# Fitting a helical minibinder to a DUF4440 protein

How does a small helical protein hold a surface where oily side chains lie right beside charged ones? Covering hydrophobic groups is favorable, but stripping water from a charge is costly unless a partner replaces it. That was the problem posed by a DUF4440 domain-containing protein from Flavobacterium, which faced a 65-residue minibinder.

Target sequence: MLTSKKILYIFTALLTGATCFGQDLPQSVLQENEIVIDCDAFEIKSKLKEIDVQSLEFPIDQAILDDLKIQAEKEKPTIWRPSEFPNRIIVSKKRPIDIETAKSILQFHDKEKRRSLIRDFKKYNSGEMFYRSFPLSISKPIYSADGNYAVIGYSRGNNGGRILLYMRIENSWKVINNLKHWAY

Starting binder: GYTPKQVLYIALAVFLQDNGGDPEETIEYQDKFSKKISDKEIEKIMKSKEFKKLLKRLMKKLLKS

Modelled complex:
Amino acid sequence: MLTSKKILYIFTALLTGATCFGQDLPQSVLQENEIVIDCDAFEIKSKLKEIDVQSLEFPIDQAILDDLKIQAEKEKPTIWRPSEFPNRIIVSKKRPIDIETAKSILQFHDKEKRRSLIRDFKKYNSGEMFYRSFPLSISKPIYSADGNYAVIGYSRGNNGGRILLYMRIENSWKVINNLKHWAY
Amino acid sequence: GYTPKQVLYIALAVFLQDNGGDPEETIEYQDKFSKKISDKEIEKIMKSKEFKKLLKRLMKKLLKS
């Protein structure tokens, strides 16, 4: 049956209803502590081309994969605007994490978690962070022609990444496959 | 389209996500047939009314004719 963490997750999803709803697909990747987003959208076209249905542990309908690969040919280098990720920090290689903004965004988080994150952000800004799960680099969604399927790829700092397949069910997106996973 | 076995695994992933499961964790169950969910727990899910309703809906949408 449901655990306390899973009950809380359901409650949180209901309160933020738009997170898994329709066009809010990129926000569905976000974990609670992921407030630092890479300004450059993650590019997945080449990684998607590498996927062969025969190599997948859980197969995907070949027609769906072929459609998504065709749509991915339209992928262009692009950016995330701050309005697309409210209460998050958009960063680039030329701009360090704004520590005062991070403190403001995290002001209602658990105090120990907040202090730990700010310490890590400072280490990142000074170049002292060897292993890190930020910034989060997220692709724009690539939709199937009929709009019923989508793929998003993401990378968490230097900690690896995934390409996930979503299916639209009623007014929400559900993950139905992990098309690619890599770790460093 | 999908085979009946594929539709079953998709329905399981969707059911777990609808009940608070972490999307990335539910996919790991598909990829590895995870030991974190026992056959007995899967059997309990498959008997539930919520899952049977979801499975019927997905069978109609996804099953290869």
């Amino acid at each position: 049956m449901l655990t306390s963490k899973k009950i809380l997750y359901i409650f949180t999803a209901l309160l933020t209803g738009a997170t898994c709803f329709g066009q809010d697909l990129p926000q569905s990747v976000l974990q609670e502590n992921e407030i630092v987003i890479d300004c450059d959208a993650f590019e997945i076209k080449s990684k998607l081309k590498e996927i062969d249905v025969q190599s997948l542990e859980f197969p995907i309908d070949q027609a769906i994969l072929d459609d998504l690969k065709i749509q991915a040919e339209k992928e262009k280098p692009t950016i995330w605007r701050p309005s697309e990720f409210p209460n998050r920090i958009i960063v680039s290689k030329k701009r360090p994490i704004d520590i005062e903004t991070a403190k403001s965004i995290l002001q209602f988080h658990d105090k120990e978690k907040r202090r730990s994150l700010i310490r890590d952000f400072k280490k990142y800004n000074s170049g002292e962070m060897f292993y890190r799960s930020f910034p989060l680099s997220i692709s724009k969604p690539i939709y199937s022609a009929d709009g019923n399927y989508a793929v998003i790829g993401y990378s968490r700092g230097n900690n690896g990444g995934r390409i996930l397949l979503y299916m639209r069910i009623e007014n929400s997106w559900k993950v139905i496959n992990n098309l690619k996973h890599w770790a460093y | 389209g999908y085979t009946p076995k594929q539709v079953l695994y998709i329905a399981l992933a969707v059911f777990l996500q609808d009940n608070g499961g972490d999307p990335e964790e539910t996919i790991e169950y598909q990829d590895k047939f995870s030991k974190k969910i026992s056959d007995k727990e899967i059997e309990k899910i498959m008997k539930s009314k919520e899952f049977k309703k979801l499975l019927k809906r997905l069978m109609k949408k996804l099953l290869k004719s």

Every structure and binding effect here was computed, and none was measured. Each mutant was built on the best design so far, the reference, and compared with it. Mutations always refer to the binder.

## D39S

Binder D39 sat in a loop, without lasting contact with the target. Benchmarked against the starting design, D39S ranked higher for predicted binding and became the reference. Serine made no steady contact either, so the contacts did not explain the gain.

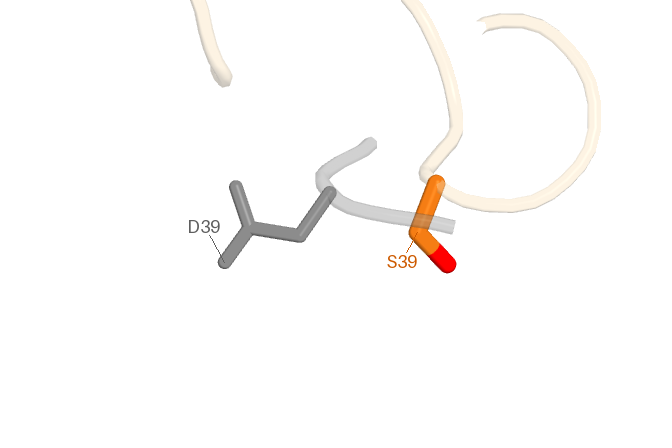
D39S, with no target residue near enough to draw; close-ups show old side chains in gray, new ones in orange and target residues in blue. Each close-up shows one of several predicted models, with close polar atoms joined by dashes; the text goes by what most predictions agree on, which may be fewer bonds.

## I27F

In helix 2, binder I27 lay against the target strand from V175 to N178. Phenylalanine rendered the modelled binder less sticky, and was dropped. The ring reached target R162 and L164 but left I176, while binder K61 lost target M167. Perhaps it was too bulky to sit there without disturbing the fit.

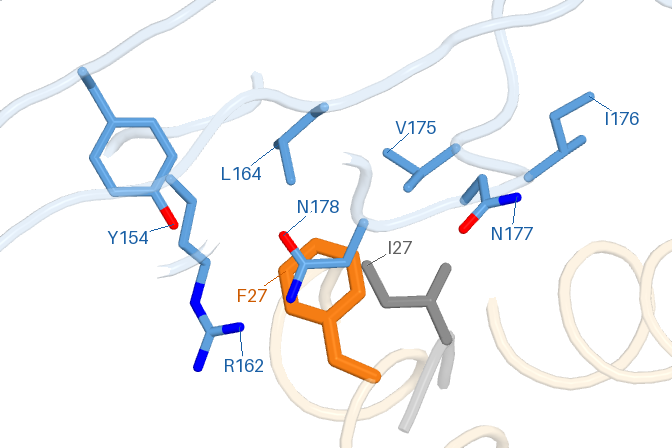
I27F with target R162, L164 and V175 to N178.

## G21A+P23L+I27L

Binder G21, in a loop, had no steady partner, while P23 touched target V175 and I27 the same strand. According to the model, these mutations increased binding, and all three entered the reference. The pose shifted: L23 met target V29, L164 and V175, L27 met R162 and N178, and A21 stayed free. Wider hydrophobic coverage may have helped, but no single mutation could claim the credit.

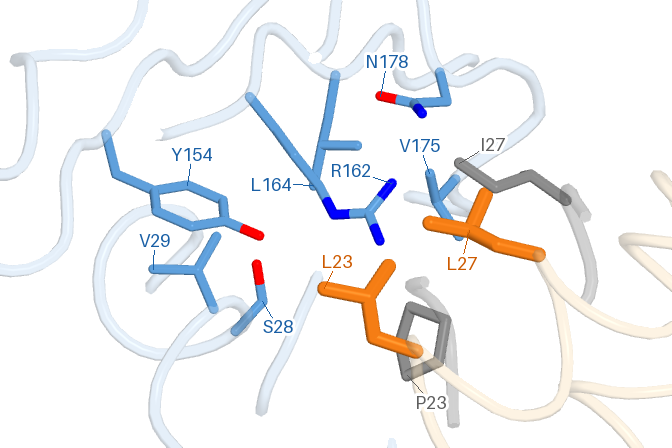
P23L and I27L with target V29, R162, L164, V175 and N178.

## S34R

Binder S34, in helix 2, hydrogen-bonded to target E57. With arginine introduced, predicted binding stayed about the same, so serine remained. R34 formed a salt bridge with E57 and touched target F58. The cost of desolvating and ordering a long, charged side chain may have cancelled the benefit.

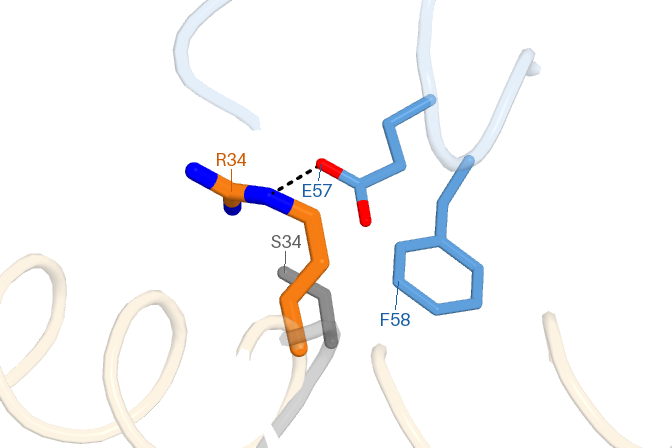
S34R with target E57 and F58.

## L23E

Binder L23 covered target V29, L164 and V175. Glutamate seemed not to matter for computed binding and was not adopted. It kept V175 and hydrogen-bonded to target S28 and Y166, while binder L27 lost target R162. Polar bonds apparently made up for lost hydrophobic contact.

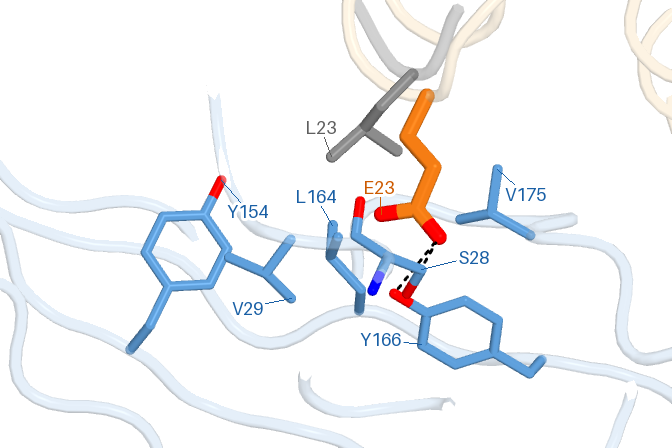
L23E with target S28, V29, L164, Y166 and V175.

## Q17L+E24D+R57E

Binder Q17, in helix 1, touched target K174 and hydrogen-bonded to the V175 backbone. Binder E24 and R57 formed salt bridges with target R162 and E170, respectively. Against the reference, this mutant ranked far lower for predicted binding and was discarded. No reliable pose emerged. Removing a hydrogen-bonding group, shortening an acid and reversing a charge could each have contributed.

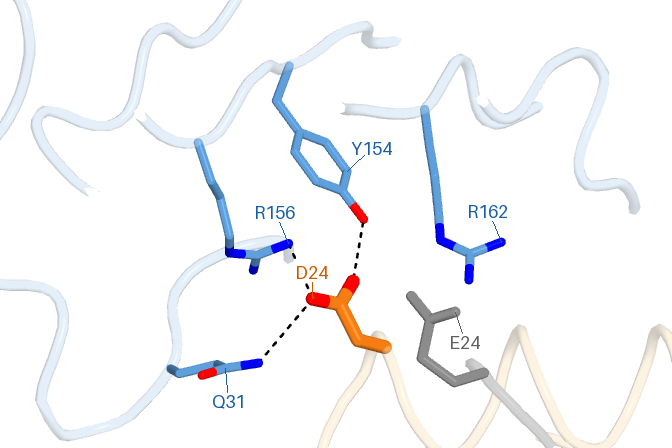
E24D with target Q31, Y154, R156 and R162.

## Y9H+L27G

Binder Y9, in helix 1, rested against target F58, and L27 against target R162 and N178. The pair made the modelled binder far less sticky, and the reference stood. H9 still touched F58, but G27 only grazed N178. The pose moved, and the binder's N-terminus lost contacts with target I60 and D61. Glycine, which removes packing and weakens helices, was the likelier culprit, though it was not tested alone.

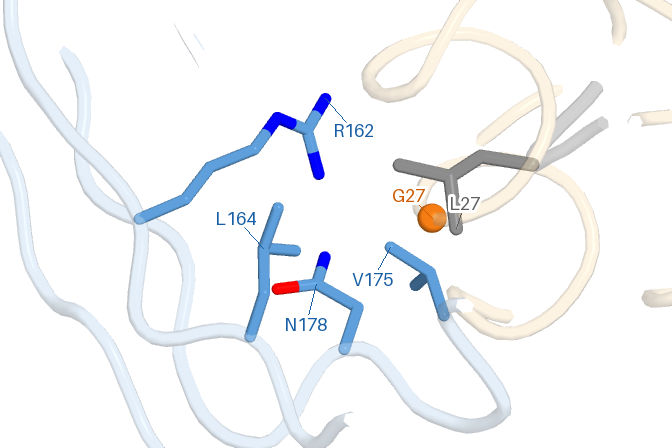
L27G with target R162, L164, V175 and N178.

## V14T+E24D+R57Q

Binder V14, in helix 1, touched target I169 and K174, while E24 and R57 held their salt bridges. The model indicated decreased binding, so none of these mutations was kept. In a shifted pose, T14 retained both neighbors, D24 traded target R162 for a hydrogen bond to Q31, and Q57 hardly reached target E170. Losing both bridges was a plausible cause.

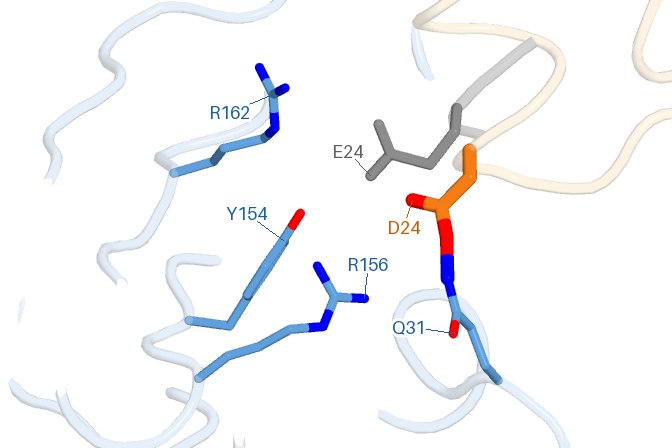
E24D with target Q31, Y154, R156 and R162.

## V14Y+T26R

Binder V14 nestled against target I169 and K174, whereas T26, in helix 2, only brushed target V175. With both mutations introduced, predicted binding weakened greatly, and the mutant was set aside. The model could not place it with confidence. Two much larger side chains may have crowded the interface.

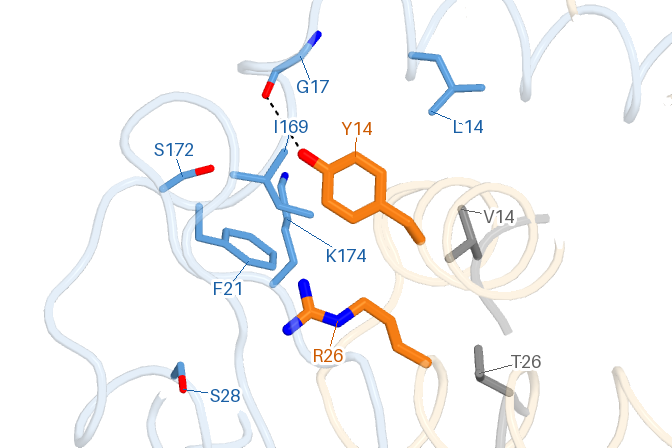
V14Y and T26R with target residues including L14, F21, S28, I169 and K174.

## Q17E+L27P

Binder Q17 bonded to the backbone of target V175, and L27 leaned on target R162 and N178. These mutations seemed to hurt computed binding severely and were dropped. There was no dependable pose to inspect. Glutamate lacks glutamine's hydrogen-bond donor, and proline disrupts the middle of a helix, so either could have been responsible.

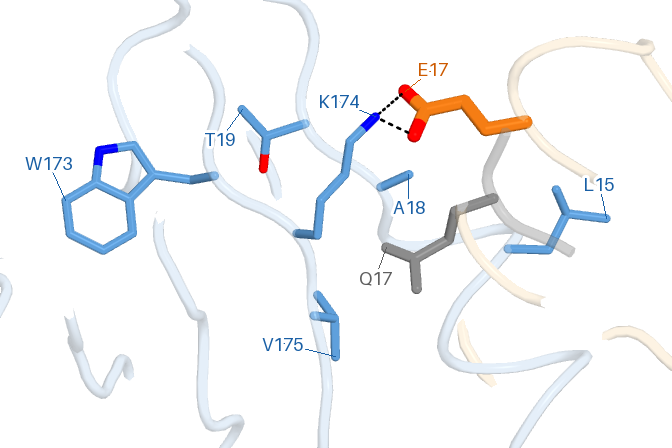
Q17E with target residues including W173, K174 and V175.

## V14E+R57K

Binder V14 contacted target I169 and K174, and R57, in helix 4, paired with target E170. This mutant ranked far below the reference for predicted binding and went no further. Its pose was uncertain. Since lysine preserved the positive charge, suspicion fell more on placing an acid against hydrophobic I169.

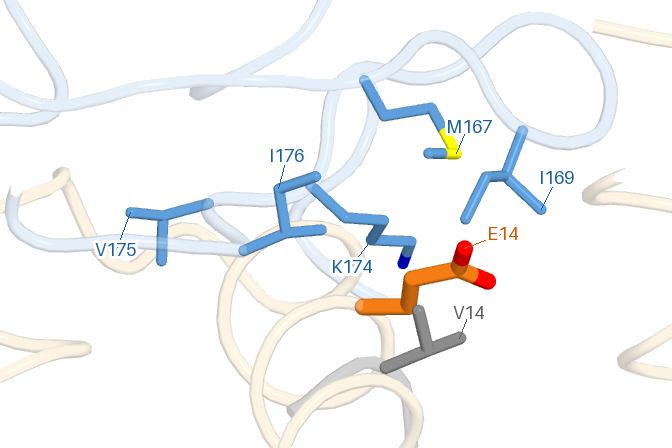
V14E, laid onto the earlier design's pose, with target M167, I169, K174, V175 and I176.

## L27F+E28D+Y29F

Binder L27 touched target R162 and N178, while its helix neighbors E28 and Y29 had no steady partners. The changes left the modelled binder less sticky and were not retained. D28 and F29 remained unengaged. F27 added target L164 and V175, but binder L23 lost L164. As with I27F, the ring seemed to gain contacts at another residue's expense.

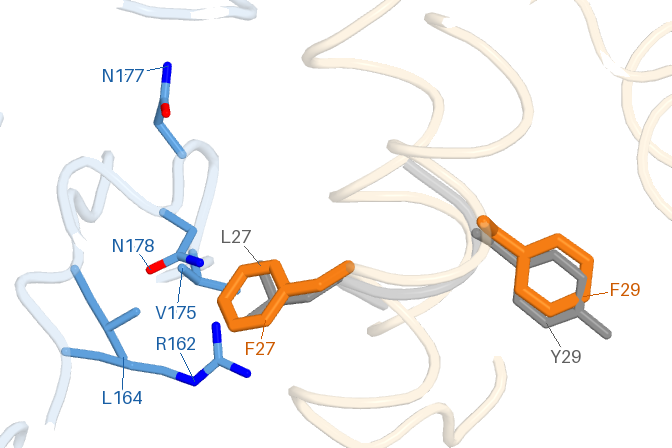
L27F and Y29F with target R162, L164, V175, N177 and N178.

## A13G+L27V

Binder A13, in helix 1, skimmed target V175 and I176, and L27 met target R162 and N178. According to the model, binding decreased, so the reference held. G13 lost contact, and V27 added target L164 in a shifted pose. Binder D31 took over the R162 salt bridge from E24, and binder Q30 lost its bond to the target I176 backbone. Both new residues favor helices less than the old ones, which may have contributed.

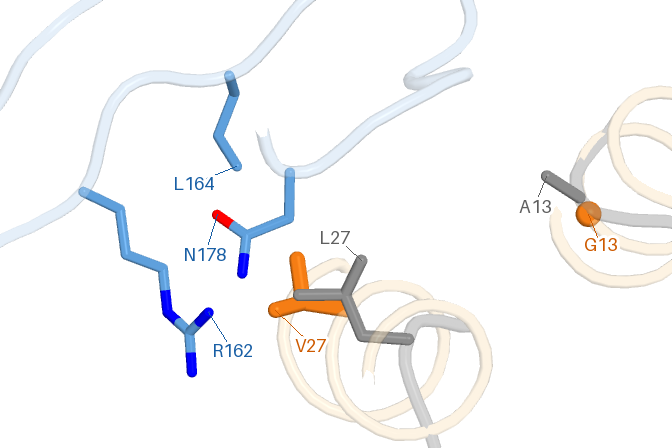
L27V and A13G with target R162, L164 and N178, the old binder laid onto the new pose.

## I10A+L23G+E24V

Binder I10, in helix 1, touched target M167 and I176, L23 covered its hydrophobic patch, and E24 paired with target R162. Once all three were replaced, predicted binding weakened sharply, and the mutant was abandoned. The pose moved: A10 kept only I176, G23 scarcely met target V175, and V24 had no steady partner. The combined loss of packing and charge pairing probably outweighed a few new helix 1 contacts.

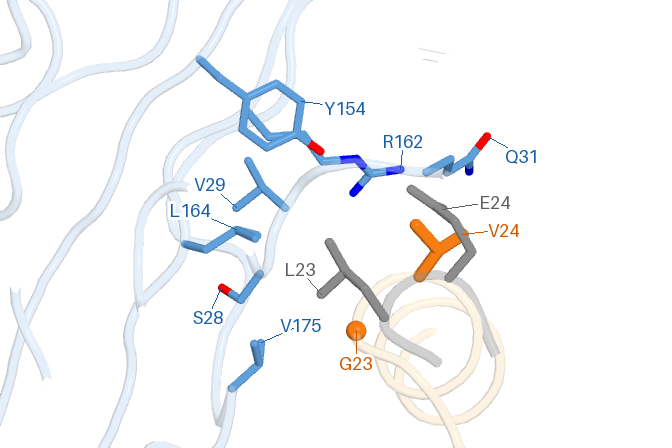
L23G and E24V with target V29, R162, L164 and V175.

## D31S+S34A

In helix 2, binder D31 sat close to the like charge of target E57, to which binder S34 was hydrogen-bonded. The pair seemed to help computed binding, and the mutant became the reference. S31 now bonded to E57, A34 touched E57 and target F58, and binder Q6 regained F58. Relief of repulsion was a likely reason, although the two mutations were never separated.

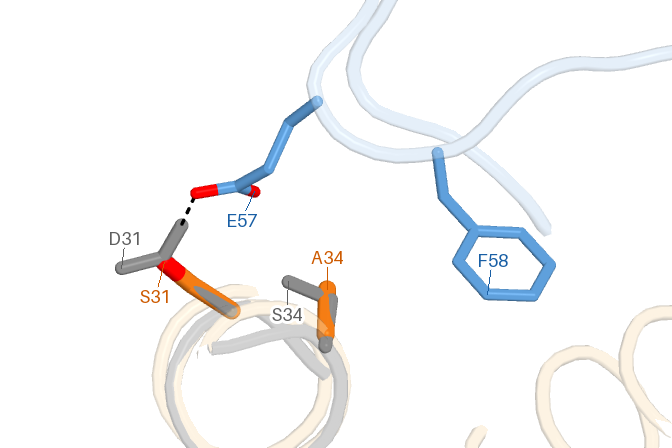
D31S and S34A with target E57 and F58, the old binder laid onto the new pose.

## Y2F

Binder Y2, in the N-terminal loop, touched target I64 and M167 and hydrogen-bonded to target Y149. Phenylalanine ranked about equally for predicted binding, so tyrosine stayed. F2 lay against I64 and Y149, suggesting that the hydroxyl added little.

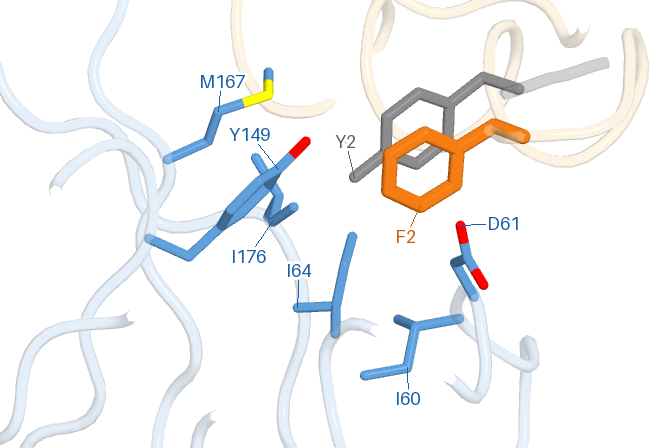
Y2F with target I64, Y149 and M167.

## The resulting design

The best design carried G21A+P23L+I27L+D31S+S34A+D39S. It ranked far above the start for predicted binding, with a confidently modelled interface.

Final binder: GYTPKQVLYIALAVFLQDNGADLEETLEYQSKFAKKISSKEIEKIMKSKEFKKLLKRLMKKLLKS

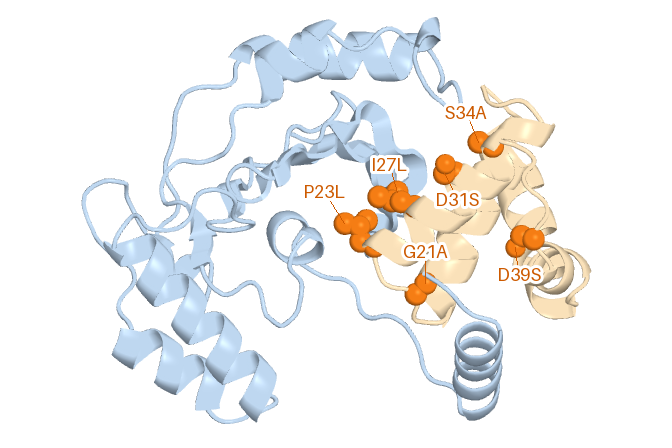
The final complex, with the target in pale blue, the binder in pale orange and side chains differing from the start as orange spheres.

## What this target wants

The predictions favored compact hydrophobic side chains at the heart of the interface: binder I10 against target I176, V14 against I169, and L27 against R162, L164 and N178. Binder Q17 and Q30 supplied hydrogen bonds to the backbone of target V175 and I176.

Around that core, the favored design paired binder D18 with target K174 and E24 with target R162. Beside target E57, it placed small, neutral residues at binder positions 31 and 34. Binder position 23 accepted leucine or glutamate, and position 2 either tyrosine or phenylalanine.

The predictions argued against phenylalanine at binder position 27. More tentatively, since these changes came in groups, they disfavored glycine or proline in the contacting helices, replacing binder V14, Q17, E24 or R57, and leaving an acid next to target E57.